# Mutating a nanobody against a PqqD family protein

The target was a PqqD family protein from Ignavibacteria.

Target sequence: MNRLNKLAVNSEGFIFDPTTGDSYTVNPTGLFIINSLREGKEIDQIAEELSKEFEETPEEISSDISDFITHLNTYNIY

Starting nanobody, numbered sequentially rather than by an antibody scheme: QVQLQESGGGLVQAGGSLRLSCAASGNTILNLSEGWYRQAPGKEREFVAAIRISGRTKYADSVKGRFTISRDNAKNTVYLQMNSLKPEDTAVYYCASDFGRYWGQGTQVTVSS

This is the structural model for those sequences.
């Protein structure tokens, strides 16, 4: 949550990190996850919400979210 | 939304190989899943392969062992290496993003016997 609040995020999925000057792009699912994390939602809650839109189980989506967060951490975003 | 551009399709003899590419914009891409679907004339679109942001891959049973999905983060490009091609692989191949919610324009792959 901490570092995500510093990001400038728009509705098109463009992300700007003012700390580094770097820019990123996410698809709508990535945008939803980032915004949900910024709102303080737990991973399991986000996975349950996304499972309603995909043919993936909440457990599989939870794993994908965790991997996404790990990947964000490599860019010092999370 | 990220725009998807497929390339690399064409005509190839059975047993041959092709490599499809799906390129995205120049910004660093943080998508959870990228993949490929295909549709042959008169058939429903079917899943082919996906790669998750972690690097985990999934394949349809019909292509396991013959197709390999990969990603080059430096080029923001996803590849589908198709080996040991069969006439049954003939289809329009679509790059897909966001667990199949978004599609490119497609590239034709034709495998002759």
């Amino acid at each position: 949550m901490n570092r995500l609040n510093k990001l400038a995020v728009n509705s098109e999925g463009f992300i700007f990190d003012p700390t580094t000057g770097d820019s990123y792009t996410v698809n709508p699912t990535g945008l939803f996850i980032i915004n949900s994390l910024r709102e303080g939602k737990e991973i399991d809650q986000i996975a349950e919400e996304l499972s309603k839109e995909f043919e993936e189980t909440p457990e599989e989506i939870s794993s994908d979210i965790s991997d996404f967060i790990t990947h964000l951490n490599t860019y010092n975003i999370y | 939304q990220v725009q998807l551009q497929e390339s690399g399709g064409g005509l190839v003899q059975a047993g041959g190989s092709l490599r499809l590419s799906c390129a995205a914009s120049g910004n660093t891409i943080l998508n959870l899943s990228e993949g490929w679907y295909r549709q042959a004339p008169g058939k429903e679109r079917e899943f082919v392969a996906a790669i998750r942001i972690s690097g985990r891959t999934k394949y349809a049973d019909s292509v396991k062992g013959r197709f390999t999905i990969s990603r080059d983060n430096a080029k923001n490009t996803v590849y589908l290496q198709m080996n040991s091609l069969k006439p049954e692989d003939t289809a329009v191949y679509y790059c897909a993003s966001d667990f199949g919610r978004y599609w490119g324009q497609g590239t034709q792959v034709t495998v002759s016997s």

All structures, and all verdicts on whether a mutation helped or harmed binding, came from computation rather than measurement.

## 1. T28H+R52Y+S54H

The predicted outcome of T28H+R52Y+S54H was a severely destabilized complex. In the starting design, our first template, CDR1 residue T28 lay against target Y24 and Y75 and made backbone hydrogen bonds with target T25. In CDR2, R52 formed salt bridges with target E56 and D64, while S54 hydrogen-bonded to target D67. The candidate could not be placed reliably, and no single mutation could be blamed. The starting design stayed the template.

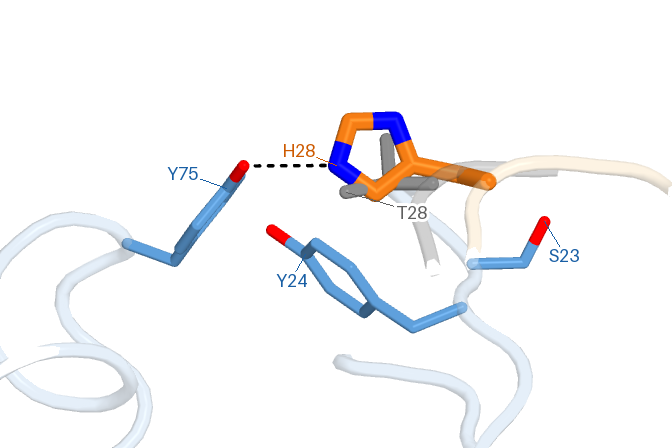
T28H beside target S23, Y24 and Y75, with the old side chain gray, the new one orange and target residues blue. These views use one predicted model apiece and draw its polar contacts as dashes; the text counts only contacts that most of the models share.

## 2. N27R

With N27R, predicted binding was comparable to the template's. The nanobody's N27, in CDR1, only grazed target F14, S23, Y24 and T25. Arginine settled against them all and hydrogen-bonded to S23. However, binder L32 lost contact with target T29, and binder S54 lost its hydrogen bond to target D67. Gains and losses may have cancelled, and the mutation was not kept.

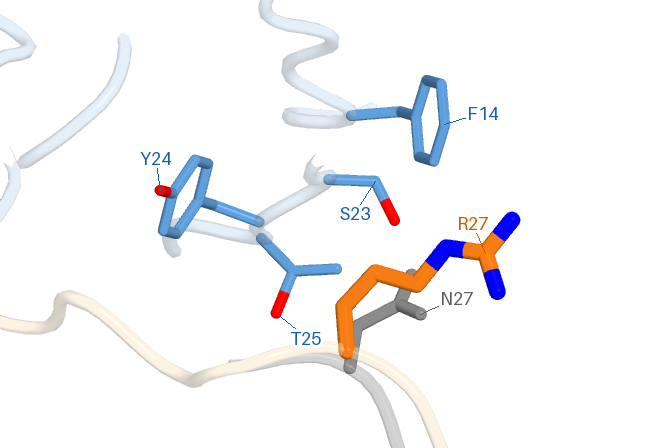
N27R with target F14, S23, Y24 and T25.

## 3. L32S

L32S sharply weakened the predicted affinity. This CDR1 leucine sat among the target's helical residues T29, I33, D64 and F68, and with serine there was no dependable binding mode. A small polar side chain probably could not cover the hydrophobic surface of I33 and F68. Leucine stayed.

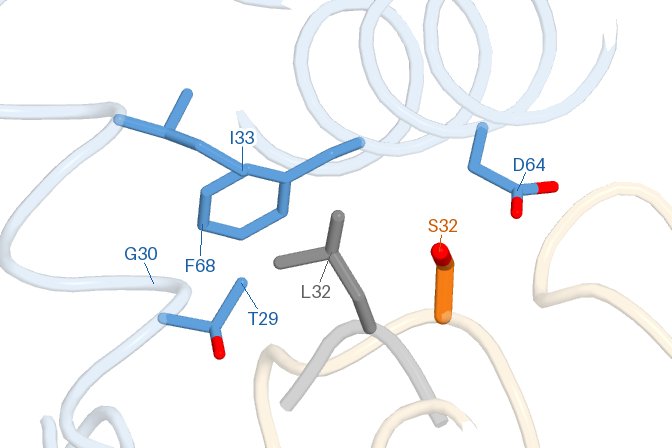
L32S with target T29, I33, D64 and F68.

## 4. R52L

Judged against the template, the R52L candidate had a looser modelled hold on the target. Leucine cannot reproduce the arginine's salt bridges to target E56 and D64, and the nanobody's position became uncertain. I would infer that these carboxylates needed a positive partner more than a hydrophobic neighbour. The mutation was dropped.

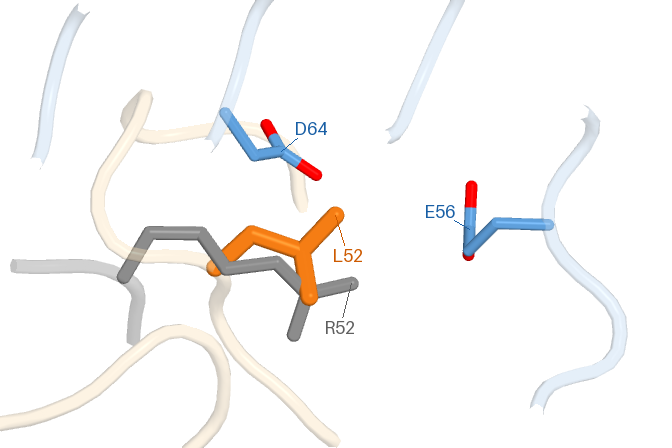
R52L with target E56 and D64.

## 5. R52N

The predicted grip of the R52N candidate loosened greatly. Asparagine can donate hydrogen bonds, but it is short and neutral, and again no trustworthy placement emerged. Taken with the leucine result, this suggested that pairing with target E56 and D64 took arginine's charge and reach. R52 was retained.

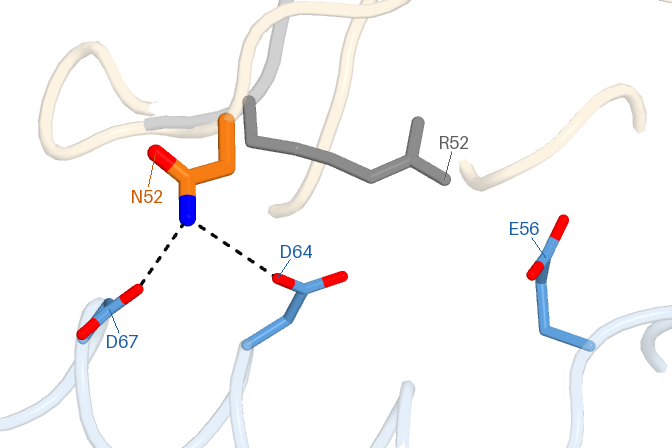
R52N with target E56, D64 and D67.

## 6. I53L+R56I+F99M

I53L+R56I+F99M was expected to weaken binding. In CDR2, I53 had rested against target D67, F68 and H71, and R56 had formed salt bridges with target D64 and D67. In CDR3, F99 had leaned on target F54. The candidate's orientation was unresolved. Removing a positive charge from an acidic helix face was a plausible cause, but the mutations were not separated, and none was kept.

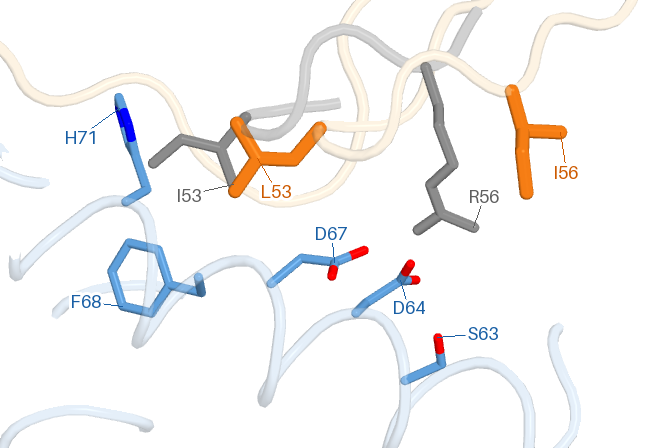
I53L and R56I with target D64, D67, F68 and H71.

## 7. I53V

I53V left the computed stability of the complex essentially unchanged. Valine, also branched at the beta carbon but a methyl group smaller, still met target D67, F68 and H71, and neighbouring binder R52 came to lie against target D64. The extra methyl seemed dispensable, but with no clear gain the template kept isoleucine.

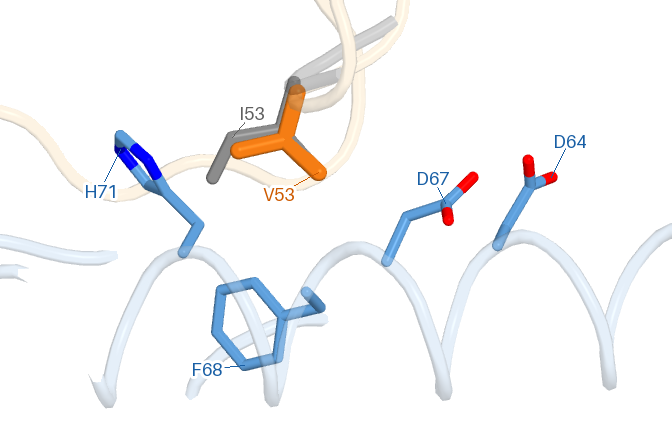
I53V with target D64, D67, F68 and H71.

## 8. N27T

With N27T, binding was predicted to be poorer. Where the binder's asparagine had made only glancing contact, threonine pressed against target S23 and Y24 and hydrogen-bonded to the backbone of target T25. As with arginine here, binder L32 lost target T29, and binder S54 lost its bond to target D67. Perhaps the shorter side chain compensated less well. Asparagine remained.

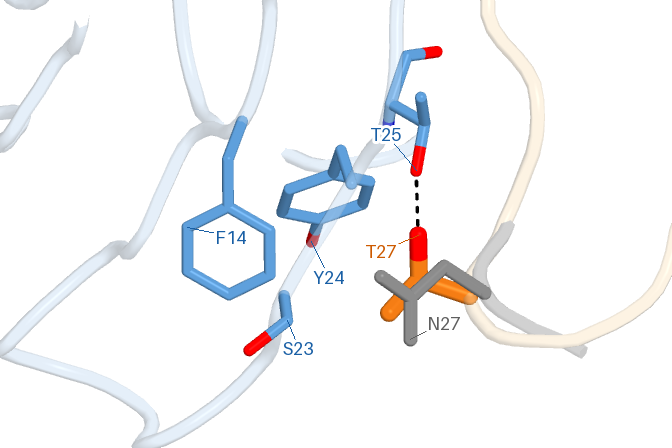
N27T with target F14, S23, Y24 and T25.

## 9. T28I+S54G+F99Y

T28I+S54G+F99Y improved the predicted affinity. Binder F99 had contacted only target F54; tyrosine kept that contact, added target T29 and E56, and reached target D64 with a hydrogen bond. Its hydroxyl seemed well suited to a spot where aromatic and acidic residues meet.

The other positions gave up contacts. Binder I28 merely brushed target T25, without threonine's backbone pairing or its contacts with Y24 and Y75, and G54 lacked serine's hydrogen bond to target D67. Binder L30 also left target Y24, and binder N31 partly withdrew from target N27. Tyrosine was the tempting explanation, but it was never tested alone. All three mutations entered the new template.

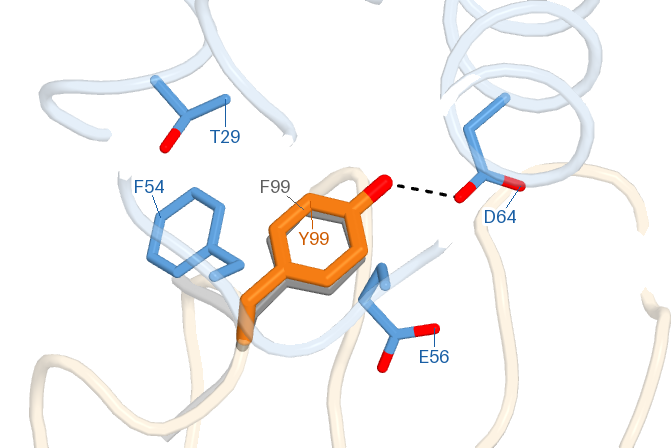
F99Y with target T29, F54, E56 and D64.

## 10. L32M

Relative to the new template, the L32M candidate's predicted hold was looser. Methionine touched the same target residues as leucine, T29, I33, D64 and F68, so the contacts did not explain the loss. A branched, less flexible side chain may simply have fitted better, and leucine was kept.

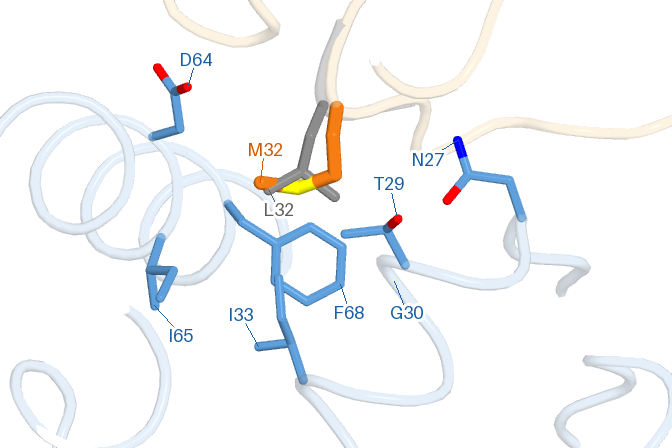
L32M with target T29, I33, D64 and F68.

## 11. G54R

The modelled grip of the G54R candidate loosened drastically. Glycine had scarcely reached target D67, whereas arginine lay against it and formed a salt bridge. Binder V2 and N27 also gained contacts with target T25 and Y24, respectively. None of this accounted for the result, though a bulky residue might have strained the CDR2 turn. The template kept glycine.

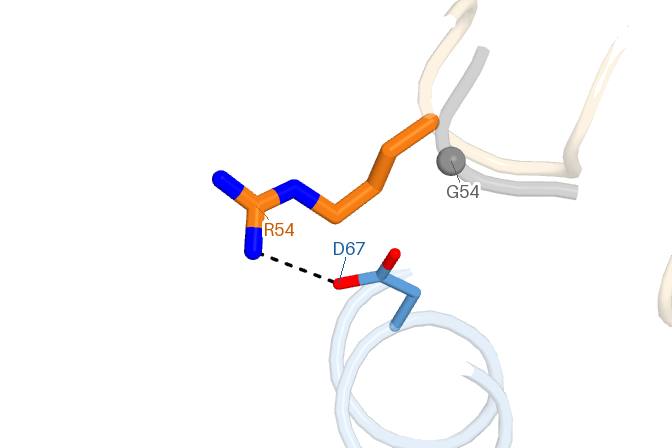
G54R with target D67.

## 12. I53K+Y99E+R101Y

I53K+Y99E+R101Y was expected to weaken binding severely. Lysine put a charge where binder I53 had met target F68 and H71, and glutamate replaced Y99 beside the target's acidic E56 and D64. Tyrosine displaced R101 of CDR3, which had contacted target P28 and F54, hydrogen-bonded to T29 and formed a salt bridge with E53. No convincing arrangement was found. Any of these mutations could have been responsible, and all were discarded.

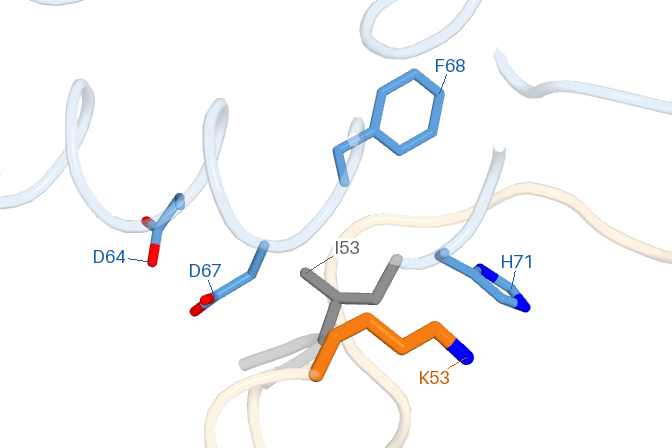
I53K with target D64, D67, F68 and H71.

## 13. L32G

The computed result of L32G was a strongly destabilized complex. Glycine made no lasting contact where leucine had met target T29, I33, D64 and F68, and binder I53 also lost F68. Binder I29 and N31 picked up target Y75 and F68, respectively, apparently without making up the deficit. Like serine, glycine probably left this hydrophobic site unfilled, and L32 stayed.

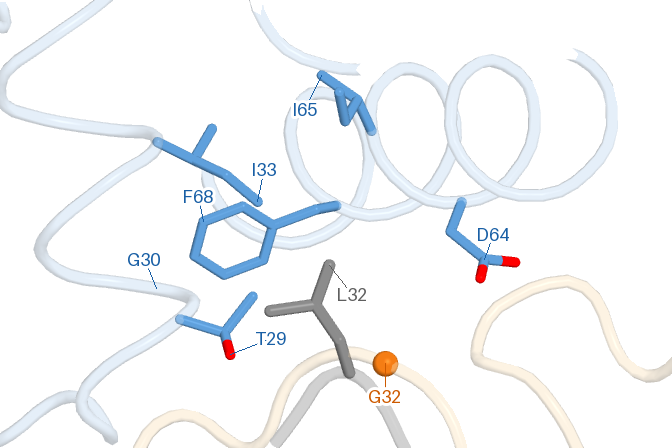
L32G with target T29, I33, D64 and F68.

## 14. G100S

With G100S, binding was predicted to be better. The CDR3 glycine had no persistent contact with the target, and serine only skimmed target F54. The gains appeared in CDR1, where I28 now met target V26 and N27, and I29 met target V26. The benefit may have been indirect, with serine restraining CDR3 and adjusting how the nanobody sat. This candidate became the template.

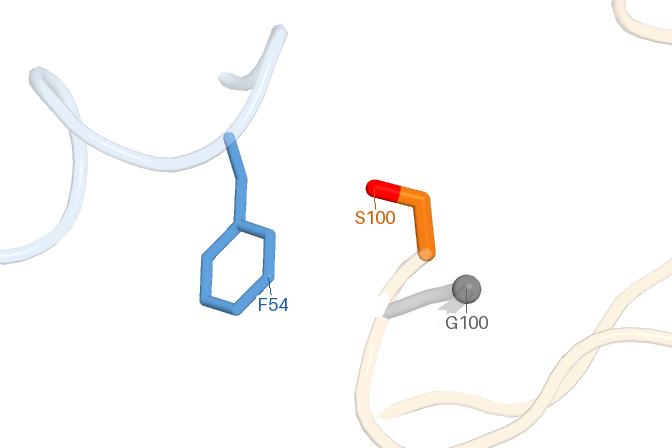
G100S with target F54.

## 15. I28M

I28M weakened the predicted affinity. Methionine lay along target T25, V26 and N27 just as isoleucine had, so the contacts offered no explanation. Possibly the stiffer, beta-branched isoleucine better suited a position beside the target's strand. It was retained.

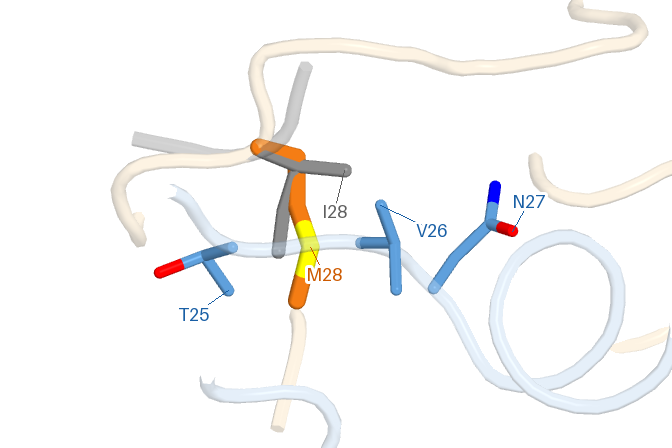
I28M with target T25, V26 and N27.

## 16. L30G

Compared with the template, the L30G candidate had a firmer modelled hold. The CDR1 leucine had contacted target F68, H71, L72 and Y75, and glycine traded all that for a backbone hydrogen bond to H71. Binder L32 additionally reached target I65, while binder D98 no longer nestled against target T29. Removing the side chain may have let the loop approach the helix and seat L32 more deeply. The mutation was kept.

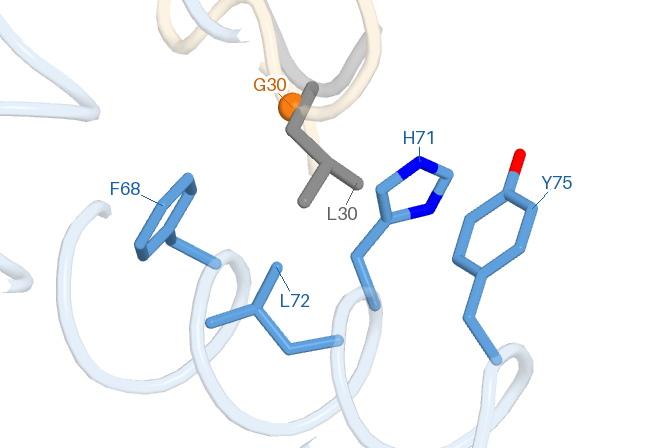
L30G with target F68, H71, L72 and Y75.

## The final design and what the target favored

The best design overall carried T28I+L30G+S54G+F99Y+G100S. It was predicted to bind far better than the starting nanobody, with a confidently modelled interface.

Final sequence: QVQLQESGGGLVQAGGSLRLSCAASGNIIGNLSEGWYRQAPGKEREFVAAIRIGGRTKYADSVKGRFTISRDNAKNTVYLQMNSLKPEDTAVYYCASDYSRYWGQGTQVTVSS

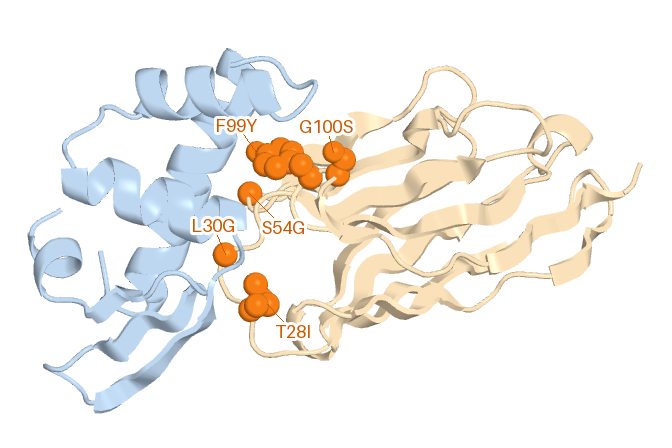
The whole final complex, with the target pale blue, the binder pale orange and side chains that differ from the start shown as orange spheres.

The predictions favored a hydrophobic centre, with binder L32 against target I33, I65 and F68, and isoleucine or valine at binder position 53 against target F68 and H71. In CDR1, they favored I28 and I29 along the target's strand, with I29 pairing backbone to backbone with target T25, and glycine at position 30.

Against the acidic surface, they favored positive charge. Binder R52, R56 and K58 together engaged target E56, E60 and D64, and binder R101 paired with target E53, although only R52 was tested alone. In CDR3, the favored design had Y99 spanning target F54 and D64, D98 hydrogen-bonded to target T29, and serine at position 100.

The predictions argued against shrinking L32, replacing R52 with a neutral residue, or placing methionine at binder position 28 or 32, threonine at 27 or arginine at 54. Nor did they reward added contacts as such: a new salt bridge accompanied a large predicted loss, while removing a well-packed leucine brought a predicted gain.